User: The target is the regulatory protein RecX: MAGRHKKEFDPQELTREQHVERAKEILYRQLDARDRSRCELAEKLAAKLVPEGVAQQVLAEFESVGYVDDAKFARVYVRSRLAGRAMSRQRLRLELRQKGVDDALISAALERVDPEAELEGAIELAEKKLRASSGDPLAAKRRAYGMLARRGFSSEQCSKALRVALARIEQGE

The starting design is an 80-residue minibinder: GLTPEQRMLLKQQFRGLIVEVLEGLSEEQREFLRELSKKAKSPEDFEEAVEKFEEVAKGIPSESTKEDIEEFRELIRQFA

Predicted starting complex, target first:
Amino acid sequence: MAGRHKKEFDPQELTREQHVERAKEILYRQLDARDRSRCELAEKLAAKLVPEGVAQQVLAEFESVGYVDDAKFARVYVRSRLAGRAMSRQRLRLELRQKGVDDALISAALERVDPEAELEGAIELAEKKLRASSGDPLAAKRRAYGMLARRGFSSEQCSKALRVALARIEQGE
Amino acid sequence: GLTPEQRMLLKQQFRGLIVEVLEGLSEEQREFLRELSKKAKSPEDFEEAVEKFEEVAKGIPSESTKEDIEEFRELIRQFA
């Protein structure tokens, strides 16, 4: 090996207290950049070679003072995603599960979703799908319904979204 | 200057303000405010950030959000 890595860091030479302070520094930097789930932070600490016992201790400390809060993270995530683009509750659940948020907290965050805003999202998706379709109108409706259903909208939401989307298309012609 | 913890807390609070008015902002305005937060390092940077936030969000904040803005300014002064 021709090159040498920076060798100043050796995790085996650190005391537990030094690992704790190093872990806090890592977390401050991560949270400085954006809000993160507990799971995301735990993965970063593991990637930085922080011992698991230390990582769990520091994460628990950050949780106790509110610097890390998966319930808040989930609520903010849902609100931010919905403000940017139309999203079904099912897709939001999948995304939050991928970030390691507990299912009870995901469900609580999704209960805060305005049902009218979720329906409007479904209407916009249906309208876009219908406008992109050509040929048989009945087949276009079936494809749009299927797309909505696969994206996690309820049968009631799918039916109403299609009805409203079709009305908008007819009025906008 | 600000300690890493203090800077993190101010950034968390500022991102919270952005979220409170999110629906009233364009995507360009959201990105502008996010970038101000990312680059802020000193108490003076955060004072500028909240001034720009108030300019961008003029007419949007509720009374609750205005209270949160004042709490943010007080926090800046505490850490300064």

Where do they meet?

Model: The binder's first helix runs from target Tyr28, Leu31 and Asp32, past loop residues Arg34, Asp35 and Tyr67, to a target helix bearing Arg79, Ser80 and Ala83. All structures and binding effects here come from computation, not measurement.

User: Binder Arg7, in the first helix, forms a salt bridge with target Asp32. True or false: Arg7 to Pro changes binding very little.

Model: False; predicted binding deteriorates sharply, and no reliable pose emerges. Proline cannot form the salt bridge and probably disrupts the helix too. The starting sequence remains the working design.

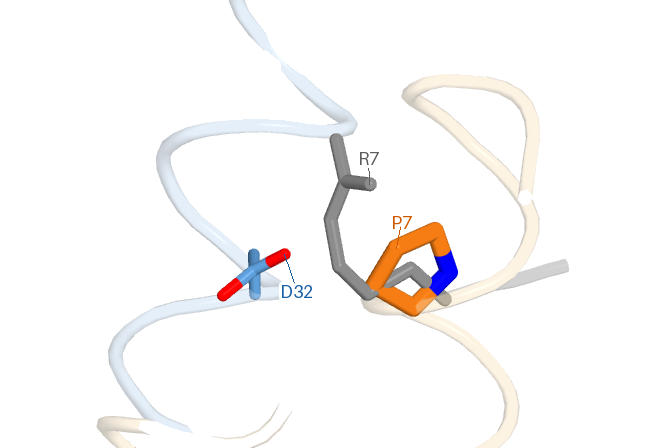
Binder Arg7 (gray) to Pro (orange), overlaid on the earlier pose, with target Asp32 (blue). The close-ups each come from a single predicted structure, whose polar contacts are dashed; some don't hold up in repeat predictions, and the text doesn't count them.

User: Binder Arg30, in the second helix, rests against target Ala83 and hydrogen-bonds to its backbone. How would you describe the impact of Arg30 to Leu?

Model: Positive, by the predictions, so Leu30 enters the working design. It makes no lasting contact with the target, so its contacts do not explain the gain.

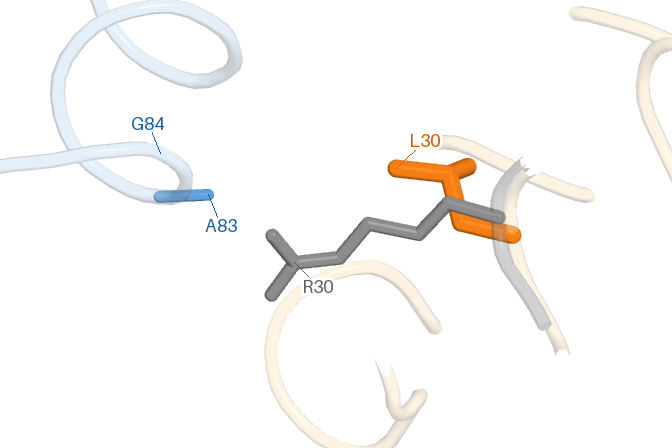
Binder Arg30 to Leu, with target Ala83 and Gly84.

User: Binder Ser42 lies in a loop and has no stable contact with the target. Does binding get worse or better with Ser42 to Thr?

Model: Much worse, the predictions say. Threonine does not engage the target either, leaving the drop unexplained by contacts. Its branched side chain may suit the loop poorly.

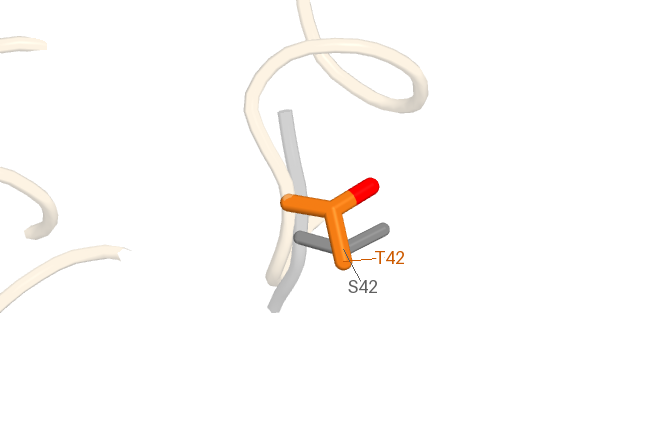
Binder Ser42 to Thr, with no target residue near enough to show.

User: Back in the first helix, binder Gln12 hydrogen-bonds to the backbone of target Tyr67. True or false: Gln12 to Phe makes little difference.

Model: False; computed binding falls far below the working design's, with no dependable placement of the binder. Phenylalanine's side chain cannot supply that hydrogen bond, which is a likely cause, and its ring may be hard to fit.

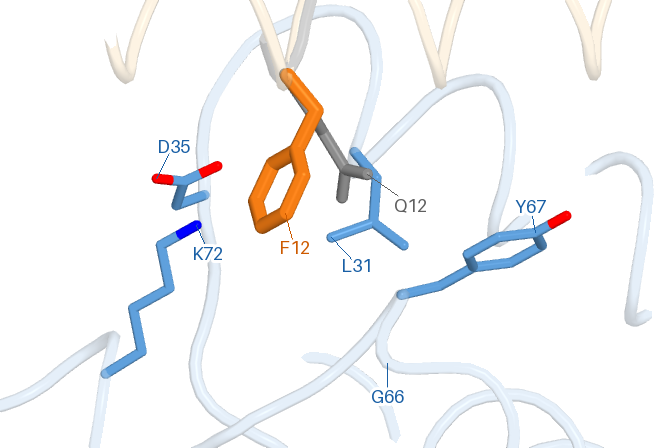
Binder Gln12 to Phe, overlaid on the earlier pose, with target Leu31, Asp35 and Tyr67.

User: Binder Glu20, also in the first helix, hydrogen-bonds through its backbone to target Arg79. What is the impact of Glu20 to Leu?

Model: Strongly negative in the predictions, which leave the pose uncertain. Leucine has the same backbone groups, so that bond alone does not account for it. Glutamate's negative charge may help near the positive arginine.

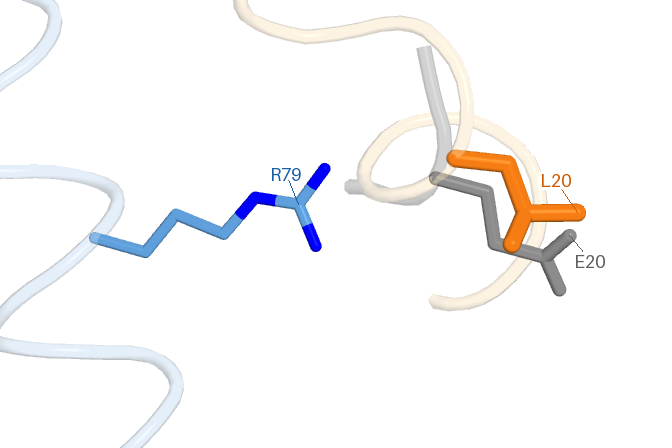
Binder Glu20 to Leu, overlaid on the earlier pose, with target Arg79.

User: Binder Arg15, midway along that helix, hydrogen-bonds to the backbones of target Leu31 and Asp32, lies against Arg34 and forms a salt bridge with Asp35. Is binding worse or better with Arg15 to Pro?

Model: It is predicted to be far worse, with no convincing bound arrangement. Proline removes the side chain that makes this polar network and, lacking a backbone amide hydrogen, probably kinks the helix.

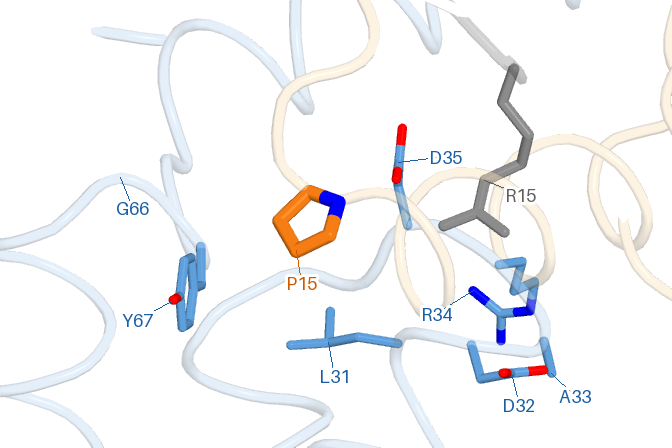
Binder Arg15 to Pro, overlaid on the earlier pose, with target Leu31, Asp32, Arg34 and Asp35.

User: Binder Pro4, at the start of the first helix, touches target Tyr28. True or false: Pro4 to Leu leaves binding much as it is.

Model: False; modelled binding improves. Leucine keeps the contact with target Tyr28 and also reaches Arg29, so the longer nonpolar side chain probably covers more of that helix. The working design now carries Leu4 and Leu30.

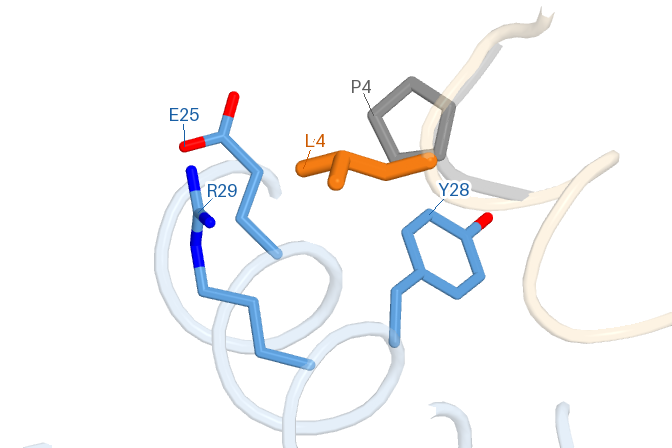
Binder Pro4 to Leu, with target Glu25, Tyr28 and Arg29.

User: In this design's first helix, Val19 sits against target Val76 and Arg79, and its backbone hydrogen-bonds to that arginine. How would you describe the effect of Val19 to Leu?

Model: Negative, as computed. Leucine keeps those contacts, but binder Glu23 stops packing against target Arg79. Compact valine may fit better, leaving the arginine well placed for its other partners.

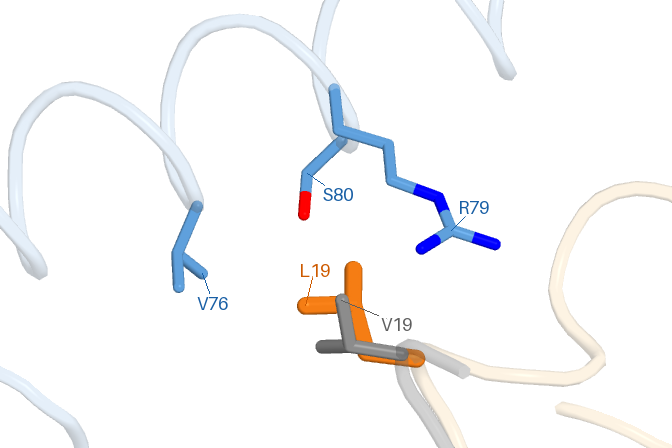
Binder Val19 to Leu, with target Val76, Arg79 and Ser80.

User: At the same spot beside target Val76 and Arg79, does binder Val19 to Gln make binding worse or better?

Model: Far worse is the prediction, and the variant has no trustworthy pose. Glutamine is both longer and polar. Together with leucine's result, this suggests a preference for a small nonpolar side chain, and Val19 stays.

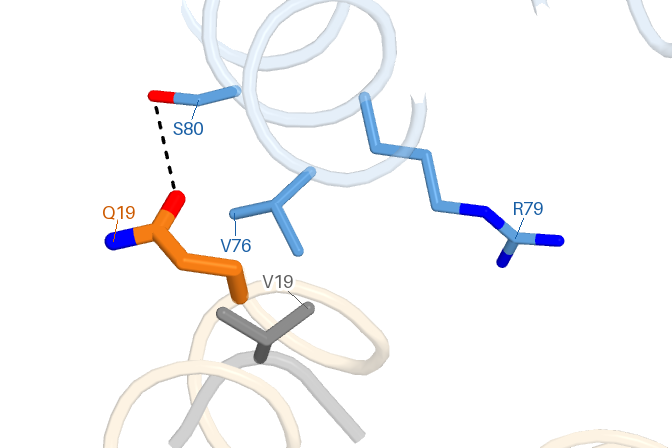
Binder Val19 to Gln, with target Val76, Arg79 and Ser80.

User: Binder Gln12 still hydrogen-bonds to the backbone of target Tyr67. True or false: compared with the working design, Gln12 to Ile hardly alters binding.

Model: False; expected binding weakens greatly. Isoleucine touches target Tyr67 without the hydrogen bond. Binder Glu5 loses its hold on that tyrosine, and binder Arg15 its bond to the backbone of target Asp32. New packing by binder Leu4, Arg15 and Leu22, against target Asp32, Asp35 and Arg75 respectively, does not compensate. With phenylalanine also faring badly, glutamine's amide appears to matter.

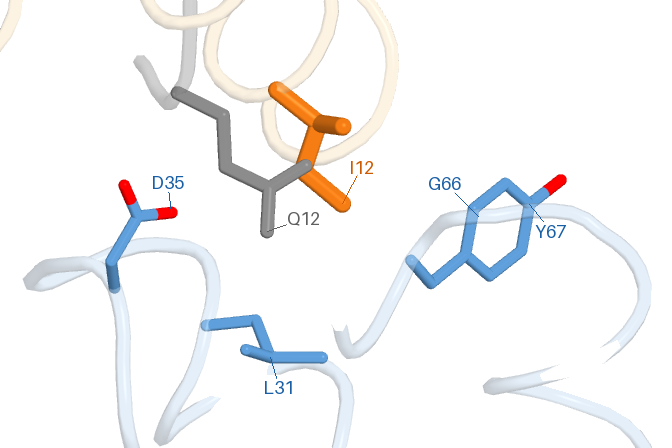
Binder Gln12 to Ile, with target Leu31, Asp35, Gly66 and Tyr67.

User: Binder Leu22, late in the first helix, nestles against target Arg79, Ser80 and Ala83. What impact does Leu22 to Val have?

Model: A negligible one, according to the predictions. Valine touches only target Ala83, which suggests that a smaller aliphatic group can suffice. The working design keeps Leu22.

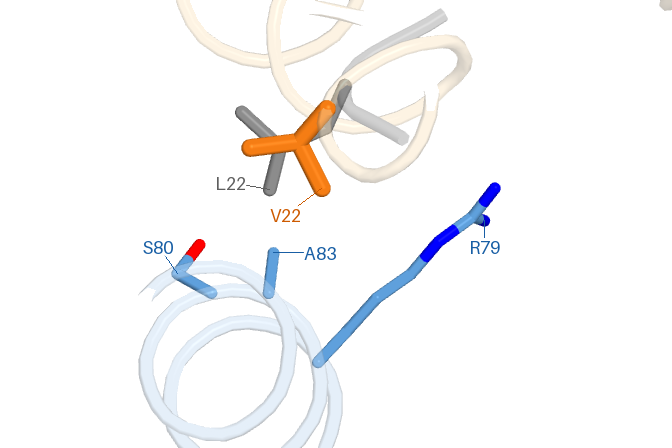
Binder Leu22 to Val, with target Arg79, Ser80 and Ala83.

User: Starting from those same three leucine contacts, is binding worse or better with binder Leu22 to Trp?

Model: Much worse, as modelled. Tryptophan meets target Ser80 and Ala83, while target Arg79 loses its hydrogen bond to binder Glu20's backbone and its packing with binder Glu23. The bulky ring probably disturbs the fit around the arginine.

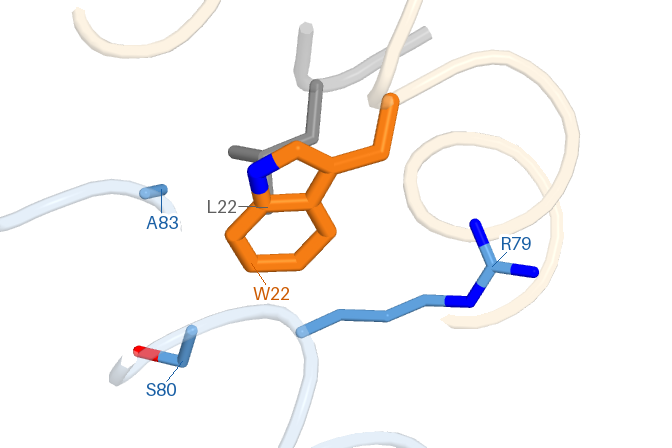
Binder Leu22 to Trp, with target Arg79, Ser80 and Ala83.

User: True or false: on that same patch, binder Leu22 to Tyr changes binding very little.

Model: False; predicted binding declines, though less than with tryptophan. Tyrosine contacts target Arg79 and Ser80 but misses Ala83, the one contact valine keeps. An aromatic ring seems to suit this surface less well than an aliphatic group.

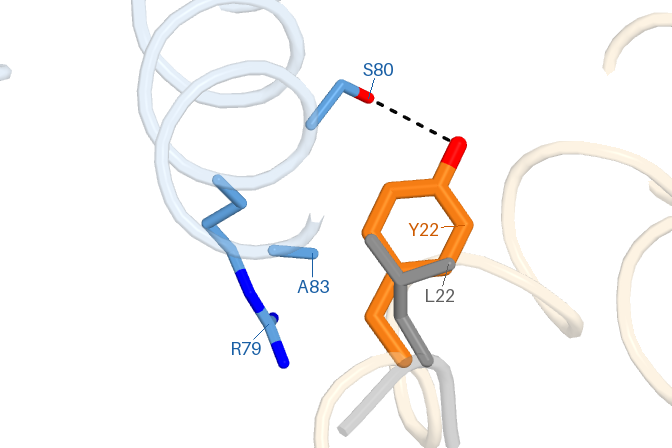
Binder Leu22 to Tyr, with target Arg79, Ser80 and Ala83.

User: How would you describe the impact of binder Leu22 to Thr, where leucine touches target Arg79, Ser80 and Ala83?

Model: Heavily negative in the computed result. Threonine has no persistent target contact, and the binder shifts. Farther away, binder Leu4 leaves target Arg29, binder Glu5 loses its hydrogen bond to target Tyr67, and binder Arg7 loses its salt bridge to target Asp32. Threonine is about valine's size, so its polar hydroxyl is the likely problem.

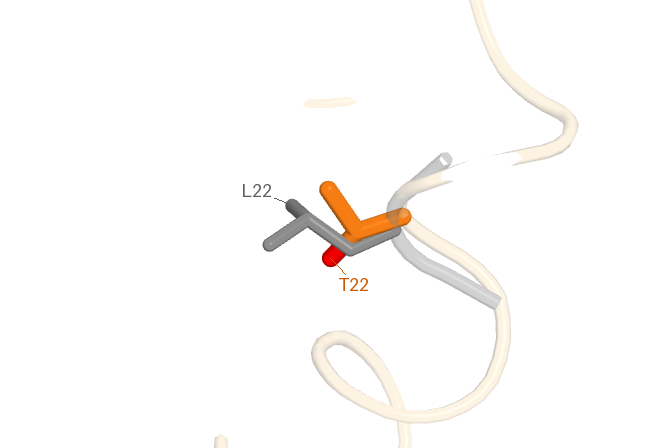
Binder Leu22 to Thr, with the earlier binder overlaid on the new pose and no target residue near enough to show.

User: Binder Glu5, early in the first helix, lies against target Tyr28 and Tyr67 and hydrogen-bonds to both. Does binding get worse or better with Glu5 to Ile?

Model: It is expected to get far worse. Isoleucine retains only the packing against target Tyr28. Binder Leu4 gains contact with target Asp32, but binder Glu20 loses its bond to target Arg79, and binder Leu22 leaves target Ser80. Glutamate's link between the two tyrosines probably helps seat the whole helix.

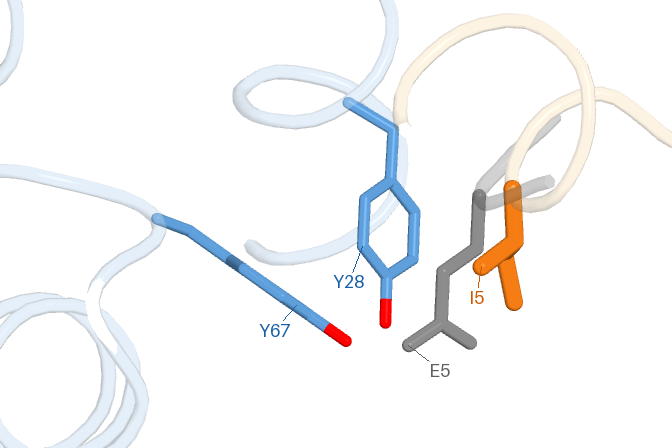
Binder Glu5 to Ile, with target Tyr28 and Tyr67.

User: Which design ranks highest overall?

Model: The one carrying Pro4 to Leu and Arg30 to Leu, which has a confidently modelled interface and is predicted to bind far better than the start: GLTLEQRMLLKQQFRGLIVEVLEGLSEEQLEFLRELSKKAKSPEDFEEAVEKFEEVAKGIPSESTKEDIEEFRELIRQFA

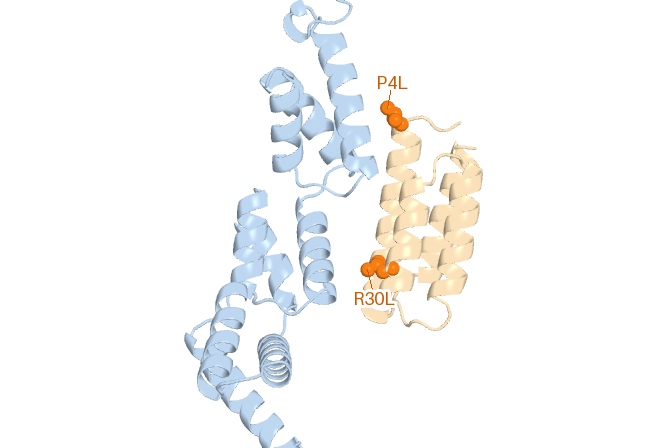
The whole final complex, with the target pale blue, the binder pale orange, and the edited side chains Leu4 and Leu30 as orange spheres.

User: What does this target want from a binder?

Model: The predictions favor one intact helix carrying the interface. Its polar anchors are binder Glu5 between target Tyr28 and Tyr67, binder Gln12 at the backbone of target Tyr67, and binder Arg7 and Arg15 at target Asp32 and Asp35. Those arginines are compared only with proline, so their charge cannot be separated from helix effects. Binder Met8, Leu9, Lys11 and Glu23 also make contacts, but no variant tests them.

Near the helix ends, the predictions favor aliphatic binder side chains: leucine at 4 against target Tyr28 and Arg29, valine at 19 against target Val76 and Arg79, and leucine or valine at 22 against target Ala83. They also prefer binder Glu20 near target Arg79 and, without direct contacts, binder Leu30 and Ser42.

They disfavor proline within the binding helix, the nonpolar replacements tried at binder positions 5, 12 and 20, longer side chains at 19, aromatic rings or threonine at 22, and threonine at 42.